# Variants of an antibody Fv against an ABM domain-containing protein

The target is an ABM domain-containing protein from Alphaproteobacteria.

Target sequence (residues written without a prefix): MSLSVFATIHPKPDCFDEARDAILGILDDTRAEAGCQHFTLHRNADSGTLHLTEIWDDQAAFDAHHAQAYTRAVFERYEHLLAAPVKLTFMHPLA

Starting Fv (heavy chain H:, light chain L:, each numbered sequentially): VH: QVQLQQSGPRLVRPSQTLSLTCAISGDTSTTPIVWWSWIRQSPSRGLEWLGRTLGKNFEYNDYAVSVKSRITVNPDTSRNQFTLQLNSVTPEDTALYYCARSVLLGKYLPLAYWGQGTLVTVSS VL: QSALTQPASVSGSPGQSITISCTGTSSDPDLIDRISWYQQHPDKAPKVLLYDATKRVSGVSSRFSGSKSGNTASLTISGLQAEDQADYHCSSDDDGLGTVFGGGTKLTVL

Predicted starting complex, target first:
């Protein structure tokens, strides 16, 4: 069963653009992963948060994405850019 | 090698909070995803998963329905630790408590590293 | 009741083969595919032997093997030895319920 993920990213003040660009820089590589069905970055319409909508083949595909060098590099940058850890909601599609 | 060391009181009075800590050493993994779990064991219930957390880079917890209203699992990434808090304990919470860490070895992440176990007795 | 059911006990003599079953009762069709098997000696933490129903963890003796059929996973121990006397647990991740364990099976070597 596929795994849907909604992620919320909280950049520090003045770090929005850099936090956004870190994810934009991995879109093509991420979407090319065999287990990635969907990966789209959004900004919140009313706040300074970023959001990802993602669909993966399964939990292993999601975890393997985070083992990729380009993903690890994003989280190294995020140590200095985020006000809080990335909040996750795991979901299964109903339709 | 990855080692999990547990600590915490071994006797807790009914209605109090059971609190345990699991310290992780020797973990050289650089992946942002690490699943940390608490499991308990008693003669009447066998092994019972209580909950898990993603440490380090994420905010996510998943708790067993049977304890969901009473449990909190908190990562402390600055000290490579995670804690279990179980509120409002009764003698039925008497058990051997384990912490464990998953590895990416298969489809759903077997629990490959376990702490030594802490026998917690809940009684007056 | 657990979503995974194991016999309470099995026994065998040295040199024999024994099989321990783990049967799923959940509506999750992939439950058995995700089975891990753990060995637990007295006063010790469980140790993972197999994952994904049939795959052996590195360093585990080839005397331990796993299989699945229908809604049942099986652990087979061949060439039974005295140190195999232990409790054996199956485990899986159930969609919506998190990690589940079977009730455990006590293996006695006679």
């Amino acid at each position: 069963m596929s795994l849907s993920v909604f992620a919320t990213i909280h950049p520090k003040p003045d770090c929005f653009d850099e936090a956004r660009d870190a994810i934009l820089g991995i879109l093509d590589d991420t979407r090319a992963e065999a287990g990635c069905q969907h990966f789209t970055l959004h900004r919140n319409a009313d706040s300074g948060t970023l959001h990802l909508t993602e669909i993966w083949d399964d939990q292993a595909a999601f975890d393997a994405h985070h083992a990729q060098a380009y993903t690890r590099a994003v989280f190294e940058r995020y140590e200095h850019l985020l006000a809080a850890p990335v909040k996750l909601t795991f979901m299964h599609p109903l339709a | 090698q990855v080692q999990l060391q547990q600590s915490g009181p071994r006797l807790v009075r009914p209605s109090q909070t059971l609190s345990l800590t699991c310290a992780i050493s020797g973990d050289t993994s650089t992946t942002p995803i690490v699943w940390w779990s608490w499991i308990r064991q008693s003669p009447s219930r066998g092994l019972e998963w209580l909950g898990r957390t993603l440490g380090k880079n994420f905010e996510y917890n998943d708790y067993a329905v049977s304890v969901k209203s009473r449990i909190t699992v908190n990562p402390d990434t600055s000290r490579n630790q995670f804690t279990l808090q179980l509120n409002s304990v009764t003698p039925e919470d008497t058990a051997l408590y384990y912490c464990a860490r998953s590895v990416l070895l298969g489809k759903y992440l077997p629990l490959a590293y376990w702490g030594q176990g802490t026998l917690v007795t809940v009684s007056s | 009741q657990s979503a995974l059911t194991q016999p309470a006990s099995v026994s065998g003599s040295p040199g024999q083969s024994i099989t321990i079953s783990c049967t799923g009762t959940s509506s999750d069709p992939d439950l058995i595919d995700r089975i891990s098997w753990y060995q637990q000696h007295p006063d010790k933490a469980p140790k993972v032997l197999l994952y994904d129903a049939t795959k052996r963890v590195s360093g585990v003796s080839s005397r331990f093997s796993g299989s699945k059929s229908g809604n049942t996973a099986s652990l087979t121990i061949s060439g039974l030895q005295a140190e195999d006397q232990a409790d054996y647990h199956c485990s899986s991740d159930d969609d919506g319920l998190g990690t589940v364990f079977g009730g455990g099976t006590k293996l006695t070597v006679l």

All structures and binding effects described here are predicted by computation, and none has been measured.

1. Problem: H:I33, in CDR-H1, rests against the target's helix residues F62, D63 and H66. How would binding shift with H:I33L? Solution: It would probably strengthen, and this variant becomes the current lead. Leucine touches the same residues, so the gain may come from its different branching fitting the helix better.

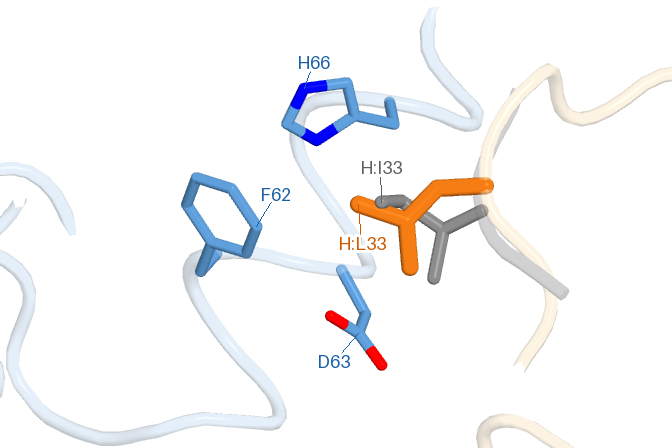
H:I33L beside F62, D63 and H66, with the old side chain gray, the new one orange and target residues blue. Dashes in these pictures mark polar contacts in a single prediction; the discussion ignores those that don't recur across predictions.

2. Problem: H:W35 hydrogen-bonds to D63 and touches Q59 and F90, while H:F58, in CDR-H2, nestles among H66, F75, V86 and L88. What is the call on H:W35I with H:F58W: keep, cut or indifferent? Solution: Cut; predicted binding is far worse. The variant cannot be placed reliably on the target. Isoleucine cannot make the indole's hydrogen bond, and tryptophan may crowd the phenylalanine's site, so either edit could be responsible.

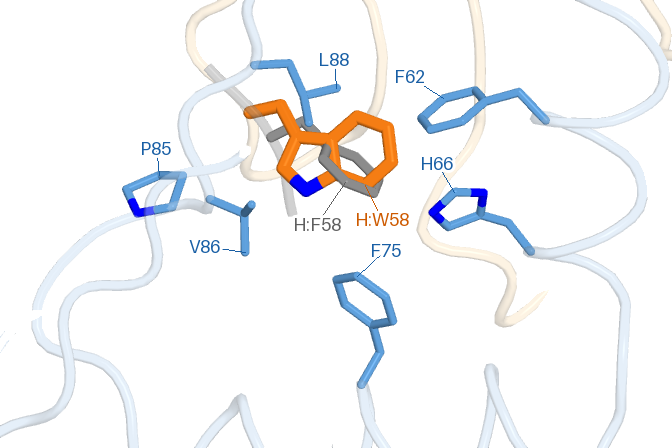
H:F58W, overlaid on the current lead's pose, with target residues F62, H66, F75, P85, V86 and L88.

3. Problem: In CDR-H2, H:K56 forms a salt bridge with E79, and H:N57 touches F75 while pairing backbones with V86. Does H:K56P with H:N57G affect binding? Solution: It seems to: predicted binding weakens greatly, and no dependable complex emerges. Proline removes the charge and restricts the backbone, while glycine loosens it. Together they may distort the loop where it meets the target's strand.

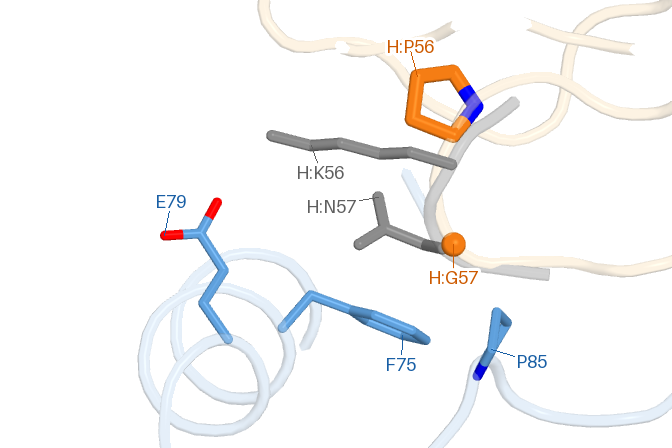
H:K56P and H:N57G, overlaid on the current lead's pose, with target residues F75, E79 and P85.

4. Problem: H:T31, in CDR-H1, hydrogen-bonds to the backbone of H66, and H:K107, in CDR-H3, lies against D58. What is the binding outcome of H:T31G with H:K107I? Solution: Severely impaired binding is predicted, with the pose left uncertain. Glycine has no hydroxyl to offer, and isoleucine puts a nonpolar group by an acidic residue. Both could contribute.

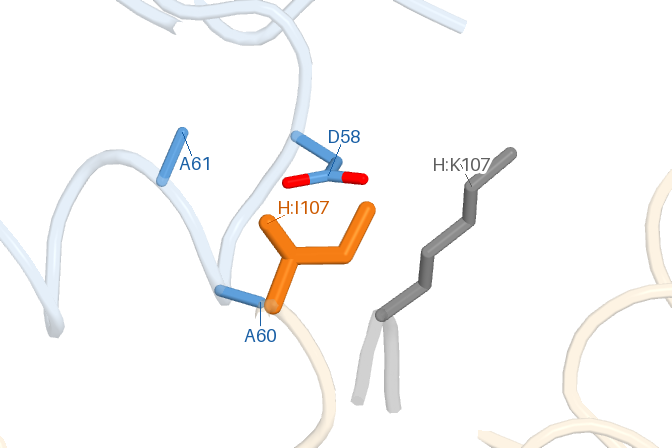
H:K107I, overlaid on the current lead's pose, with target residues D58, A60 and A61.

5. Problem: H:N57 contacts F75 and V86, while H:E59 pairs its backbone with those of V86 and L88 and leans on K87. How would binding shift with H:N57S and H:E59D? Solution: It would likely weaken sharply. Both new residues keep those contacts, but the binder shifts, losing the hydrogen bonds from H:T30 to R72 and H:T31 to H66, and the contact of H:L33 with F62. Shorter side chains in CDR-H2 may reseat the Fv at the expense of CDR-H1.

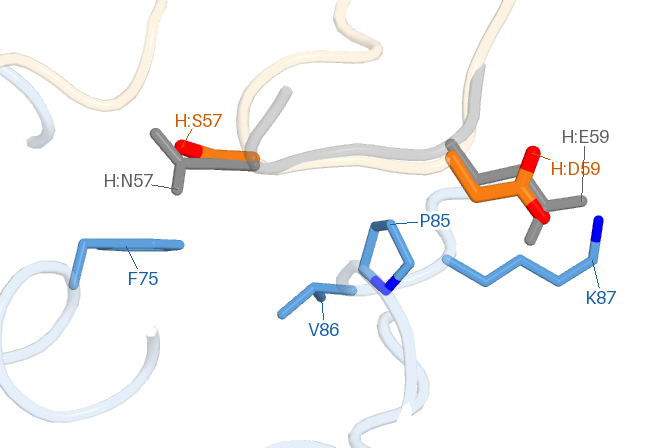
H:N57S and H:E59D with target residues F75, P85, V86 and K87.

6. Problem: H:E59 runs along V86, K87 and L88, and H:K107 touches D58. Keep, cut or indifferent on H:E59K with H:K107Q? Solution: Cut; modelled binding worsens. H:K59 retains the backbone bonds but leaves K87, and H:Q107 only grazes A60, although H:P32 gains contact with R72. Repulsion from K87 and lost attraction to D58 are both plausible causes.

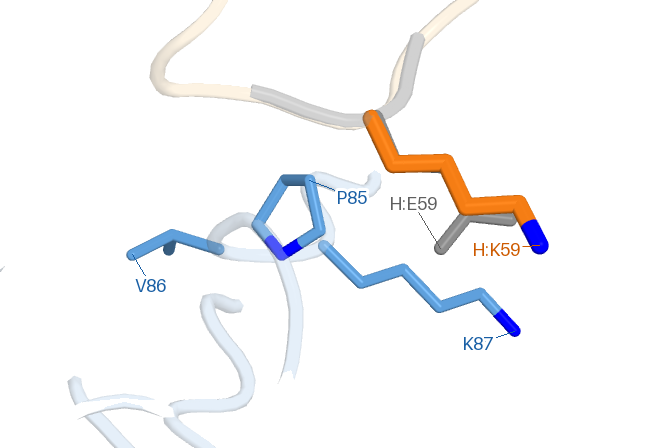
H:E59K with target residues P85, V86 and K87.

7. Problem: H:Y60, in CDR-H2, covers the target's strand residues L88 and F90. Does H:Y60P affect binding? Solution: It seems to: computed binding is much weaker, with no trustworthy pose. Proline probably costs both the aromatic cover for this hydrophobic patch and the backbone shape needed for the strand pairing next door.

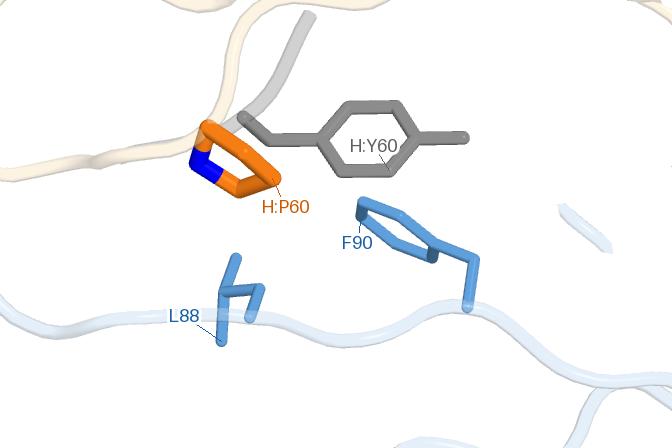
H:Y60P with target residues L88 and F90.

8. Problem: H:T31 bonds to the H66 backbone, and the H:F58 ring sits among H66, F75, V86 and L88. What is the outcome of H:T31L with H:F58G? Solution: Heavily impaired binding is expected, and the complex cannot be modelled with confidence. Glycine probably leaves a hydrophobic gap between helix and strand, though the lost threonine hydroxyl may matter too.

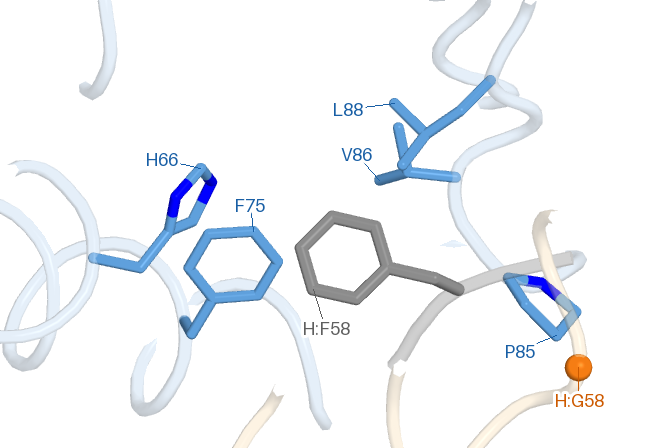
H:F58G, overlaid on the current lead's pose, with target residues H66, F75, P85, V86 and L88.

9. Problem: H:T30 hydrogen-bonds to R72, and H:T31 to the H66 backbone. How would binding shift with H:T30R and H:T31S? Solution: It would likely weaken a great deal. The binder's placement becomes unreliable. Arginine would bring positive charge toward R72, and serine, lacking threonine's methyl group, may hold its hydroxyl less steadily.

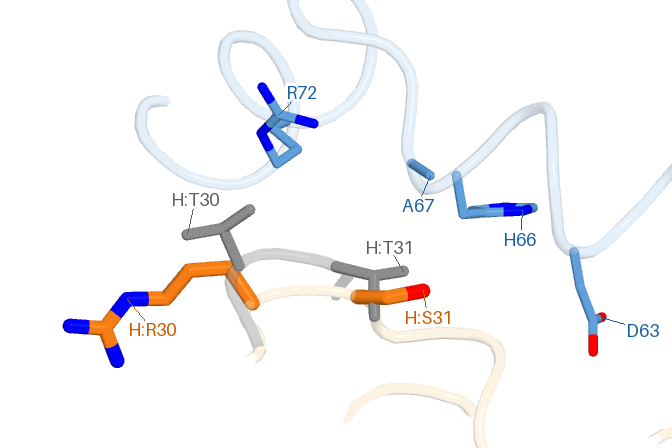
H:T30R and H:T31S, overlaid on the current lead's pose, with target residues D63, H66, A67 and R72.

10. Problem: H:V34, in CDR-H1, has no consistent target contact, and L:D95, in CDR-L3, just brushes M1 and the target's H92. Keep, cut or indifferent on H:V34K with L:D95E? Solution: Keep; predicted binding improves, and both edits join the current lead. H:K34 also lacks a steady contact, L:E95 grazes only M1, and H:F58 loses touch with H66. These contacts do not explain the gain, and neither edit can be credited alone.

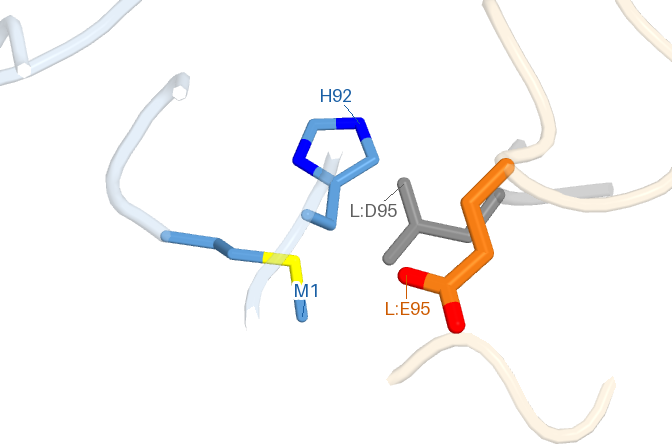
L:D95E with target residues M1 and H92.

11. Problem: Neither L:D93 nor L:G96, both in CDR-L3, engages the target consistently. Does L:D93F with L:G96D affect binding? Solution: It seems to: modelled binding falls steeply. The new residues make no lasting contact either, while H:L109, in CDR-H3, parts from Q59. The effect is probably indirect, perhaps a change in the shape of CDR-L3 that passes to CDR-H3.

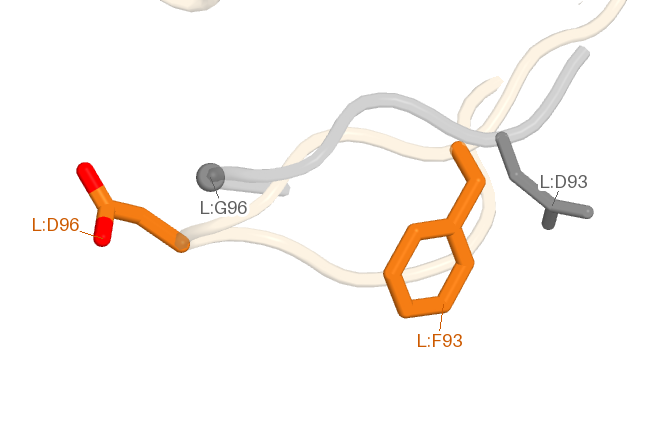
L:D93F and L:G96D, with no target residue near enough to draw.

12. Problem: H:T31 bonds to the H66 backbone, and H:N57 meets F75 and the V86 backbone. What is the outcome of H:T31S with H:N57L? Solution: Impaired binding is predicted. H:L57 preserves the asparagine's contacts, but H:S31 loses the hydrogen bond and only skims H66, A67 and R72. A hydroxyl alone may therefore be insufficient at H:31, though a cost from the leucine cannot be excluded.

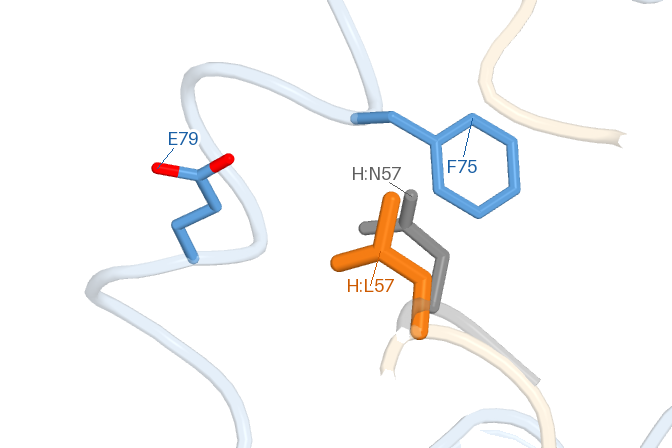
H:N57L with target residues F75 and E79.

13. Problem: H:Y108, in CDR-H3, and L:D93 both lack a steady target contact. How would binding shift with H:Y108S and L:D93F? Solution: It would probably strengthen, and both edits enter the current lead. Neither new residue engages the target consistently, but H:K107 now forms a salt bridge with D58, H:P32 reaches R72 and H:F58 regains H66, while H:L104 leaves A60. The loops may be settling differently. Since variant 11 also carries L:D93F, its partner evidently matters: L:G96D may be harmful, H:Y108S helpful, or both.

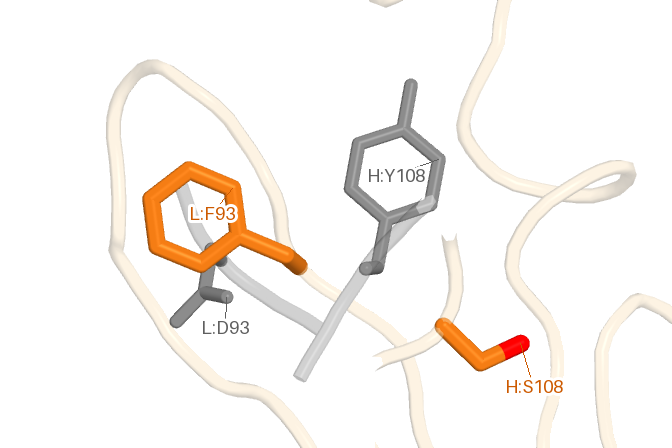
H:Y108S and L:D93F, with no target residue near enough to draw.

14. Problem: H:L33 fits against F62, D63 and H66, and H:K56 pairs its charge with E79. Keep, cut or indifferent on H:L33R with H:K56N? Solution: Cut; computed binding is far worse, and no convincing pose remains. Arginine is probably too long and polar for the leucine's site despite the nearby D63, and neutral asparagine cannot form the salt bridge.

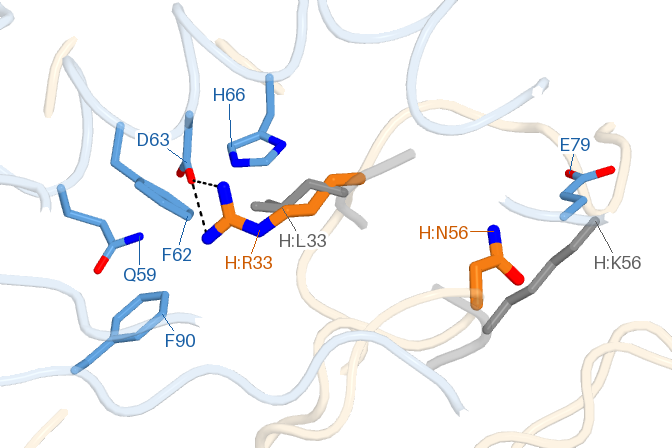
H:L33R and H:K56N with target residues Q59, F62, D63, H66, E79 and F90.

15. Problem: H:K56 and H:K107 form salt bridges with E79 and D58, respectively. Does H:K56L with H:K107R affect binding? Solution: It seems to: predicted binding weakens. H:R107 maintains its bridge and L:E95 gains contact with the target's H92, but H:L56 gives up E79 and merely brushes P85. The lost charge pair is the likelier cause, although the edits are not tested separately.

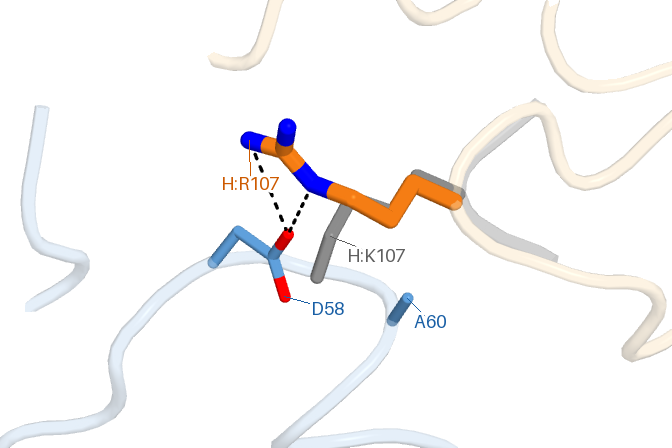
H:K107R with target residues D58 and A60.

16. Problem: H:P32 sits against H66, R72 and F75, while H:E59 touches K87 and pairs backbones with V86 and L88. What is the outcome of H:P32L with H:E59G? Solution: Greatly impaired binding is expected. H:L32 loses H66, H:G59 keeps only the V86 backbone bond, and H:T30 no longer bonds to R72, though L:E95 gains contact with the target's H92. Replacing a rigid proline and introducing a flexible glycine may loosen both loops.

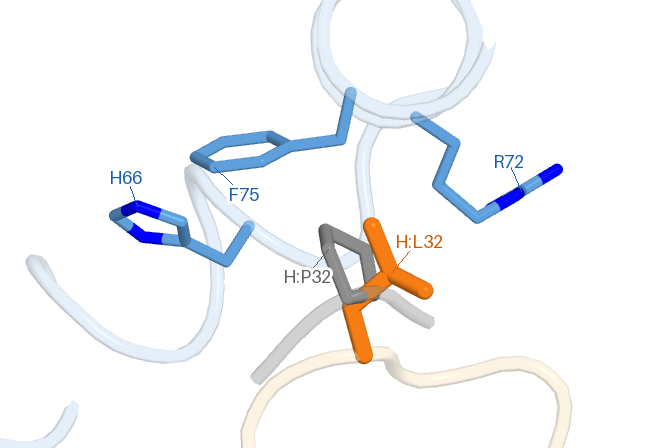
H:P32L with target residues H66, R72 and F75.

The best design overall is variant 13, which carries H:I33L, H:V34K, H:Y108S, L:D93F and L:D95E. It is predicted to bind far better than the starting Fv, and its interface is modelled with confidence.

Final sequence: VH: QVQLQQSGPRLVRPSQTLSLTCAISGDTSTTPLKWWSWIRQSPSRGLEWLGRTLGKNFEYNDYAVSVKSRITVNPDTSRNQFTLQLNSVTPEDTALYYCARSVLLGKSLPLAYWGQGTLVTVSS VL: QSALTQPASVSGSPGQSITISCTGTSSDPDLIDRISWYQQHPDKAPKVLLYDATKRVSGVSSRFSGSKSGNTASLTISGLQAEDQADYHCSSFDEGLGTVFGGGTKLTVL

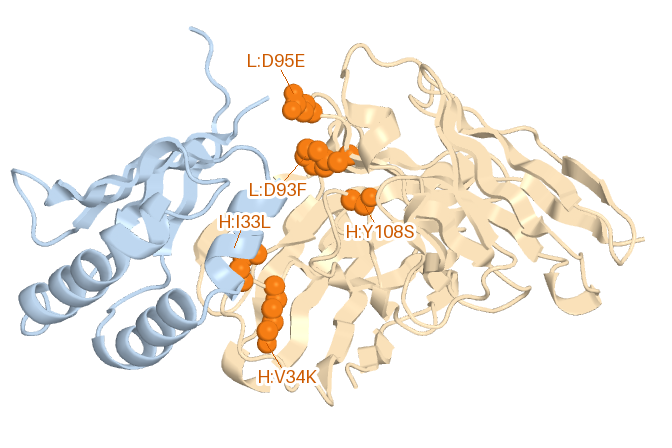
The whole final complex, with the target pale blue, the binder pale orange and the side chains that differ from the start as orange spheres.

What does this target want from a binder? The predictions favor a heavy chain that spans its helices and the adjoining strand. In CDR-H1, that means threonines at H:30 and H:31 for hydrogen bonds to R72 and the H66 backbone, proline at H:32, leucine over isoleucine at H:33, and tryptophan at H:35 to reach D63 and F90. In CDR-H2, they favor H:N57 and H:E59 pairing backbones with the strand at V86 and L88, with the rings of H:F58 and H:Y60 covering the hydrophobic surface of F75, V86, L88 and F90.

Around this core, they favor positive charges at H:56 and H:107, facing E79 and D58, and leucines at H:104 and H:109 against the helix from Q59 to A64. In the final model, L:E95 rests on M1 and hydrogen-bonds to its backbone. Positions without steady contacts also appear to count, with H:K34, H:S108 and L:F93 favored in the combinations tried.

The predictions argue against proline or glycine within H:56 to H:60, resizing the aromatic residues, placing positive charge at H:30, H:33 or H:59, and removing it from H:56 or H:107. Most of these cautions rest on paired edits, so they are firmer for the combinations than for any single position.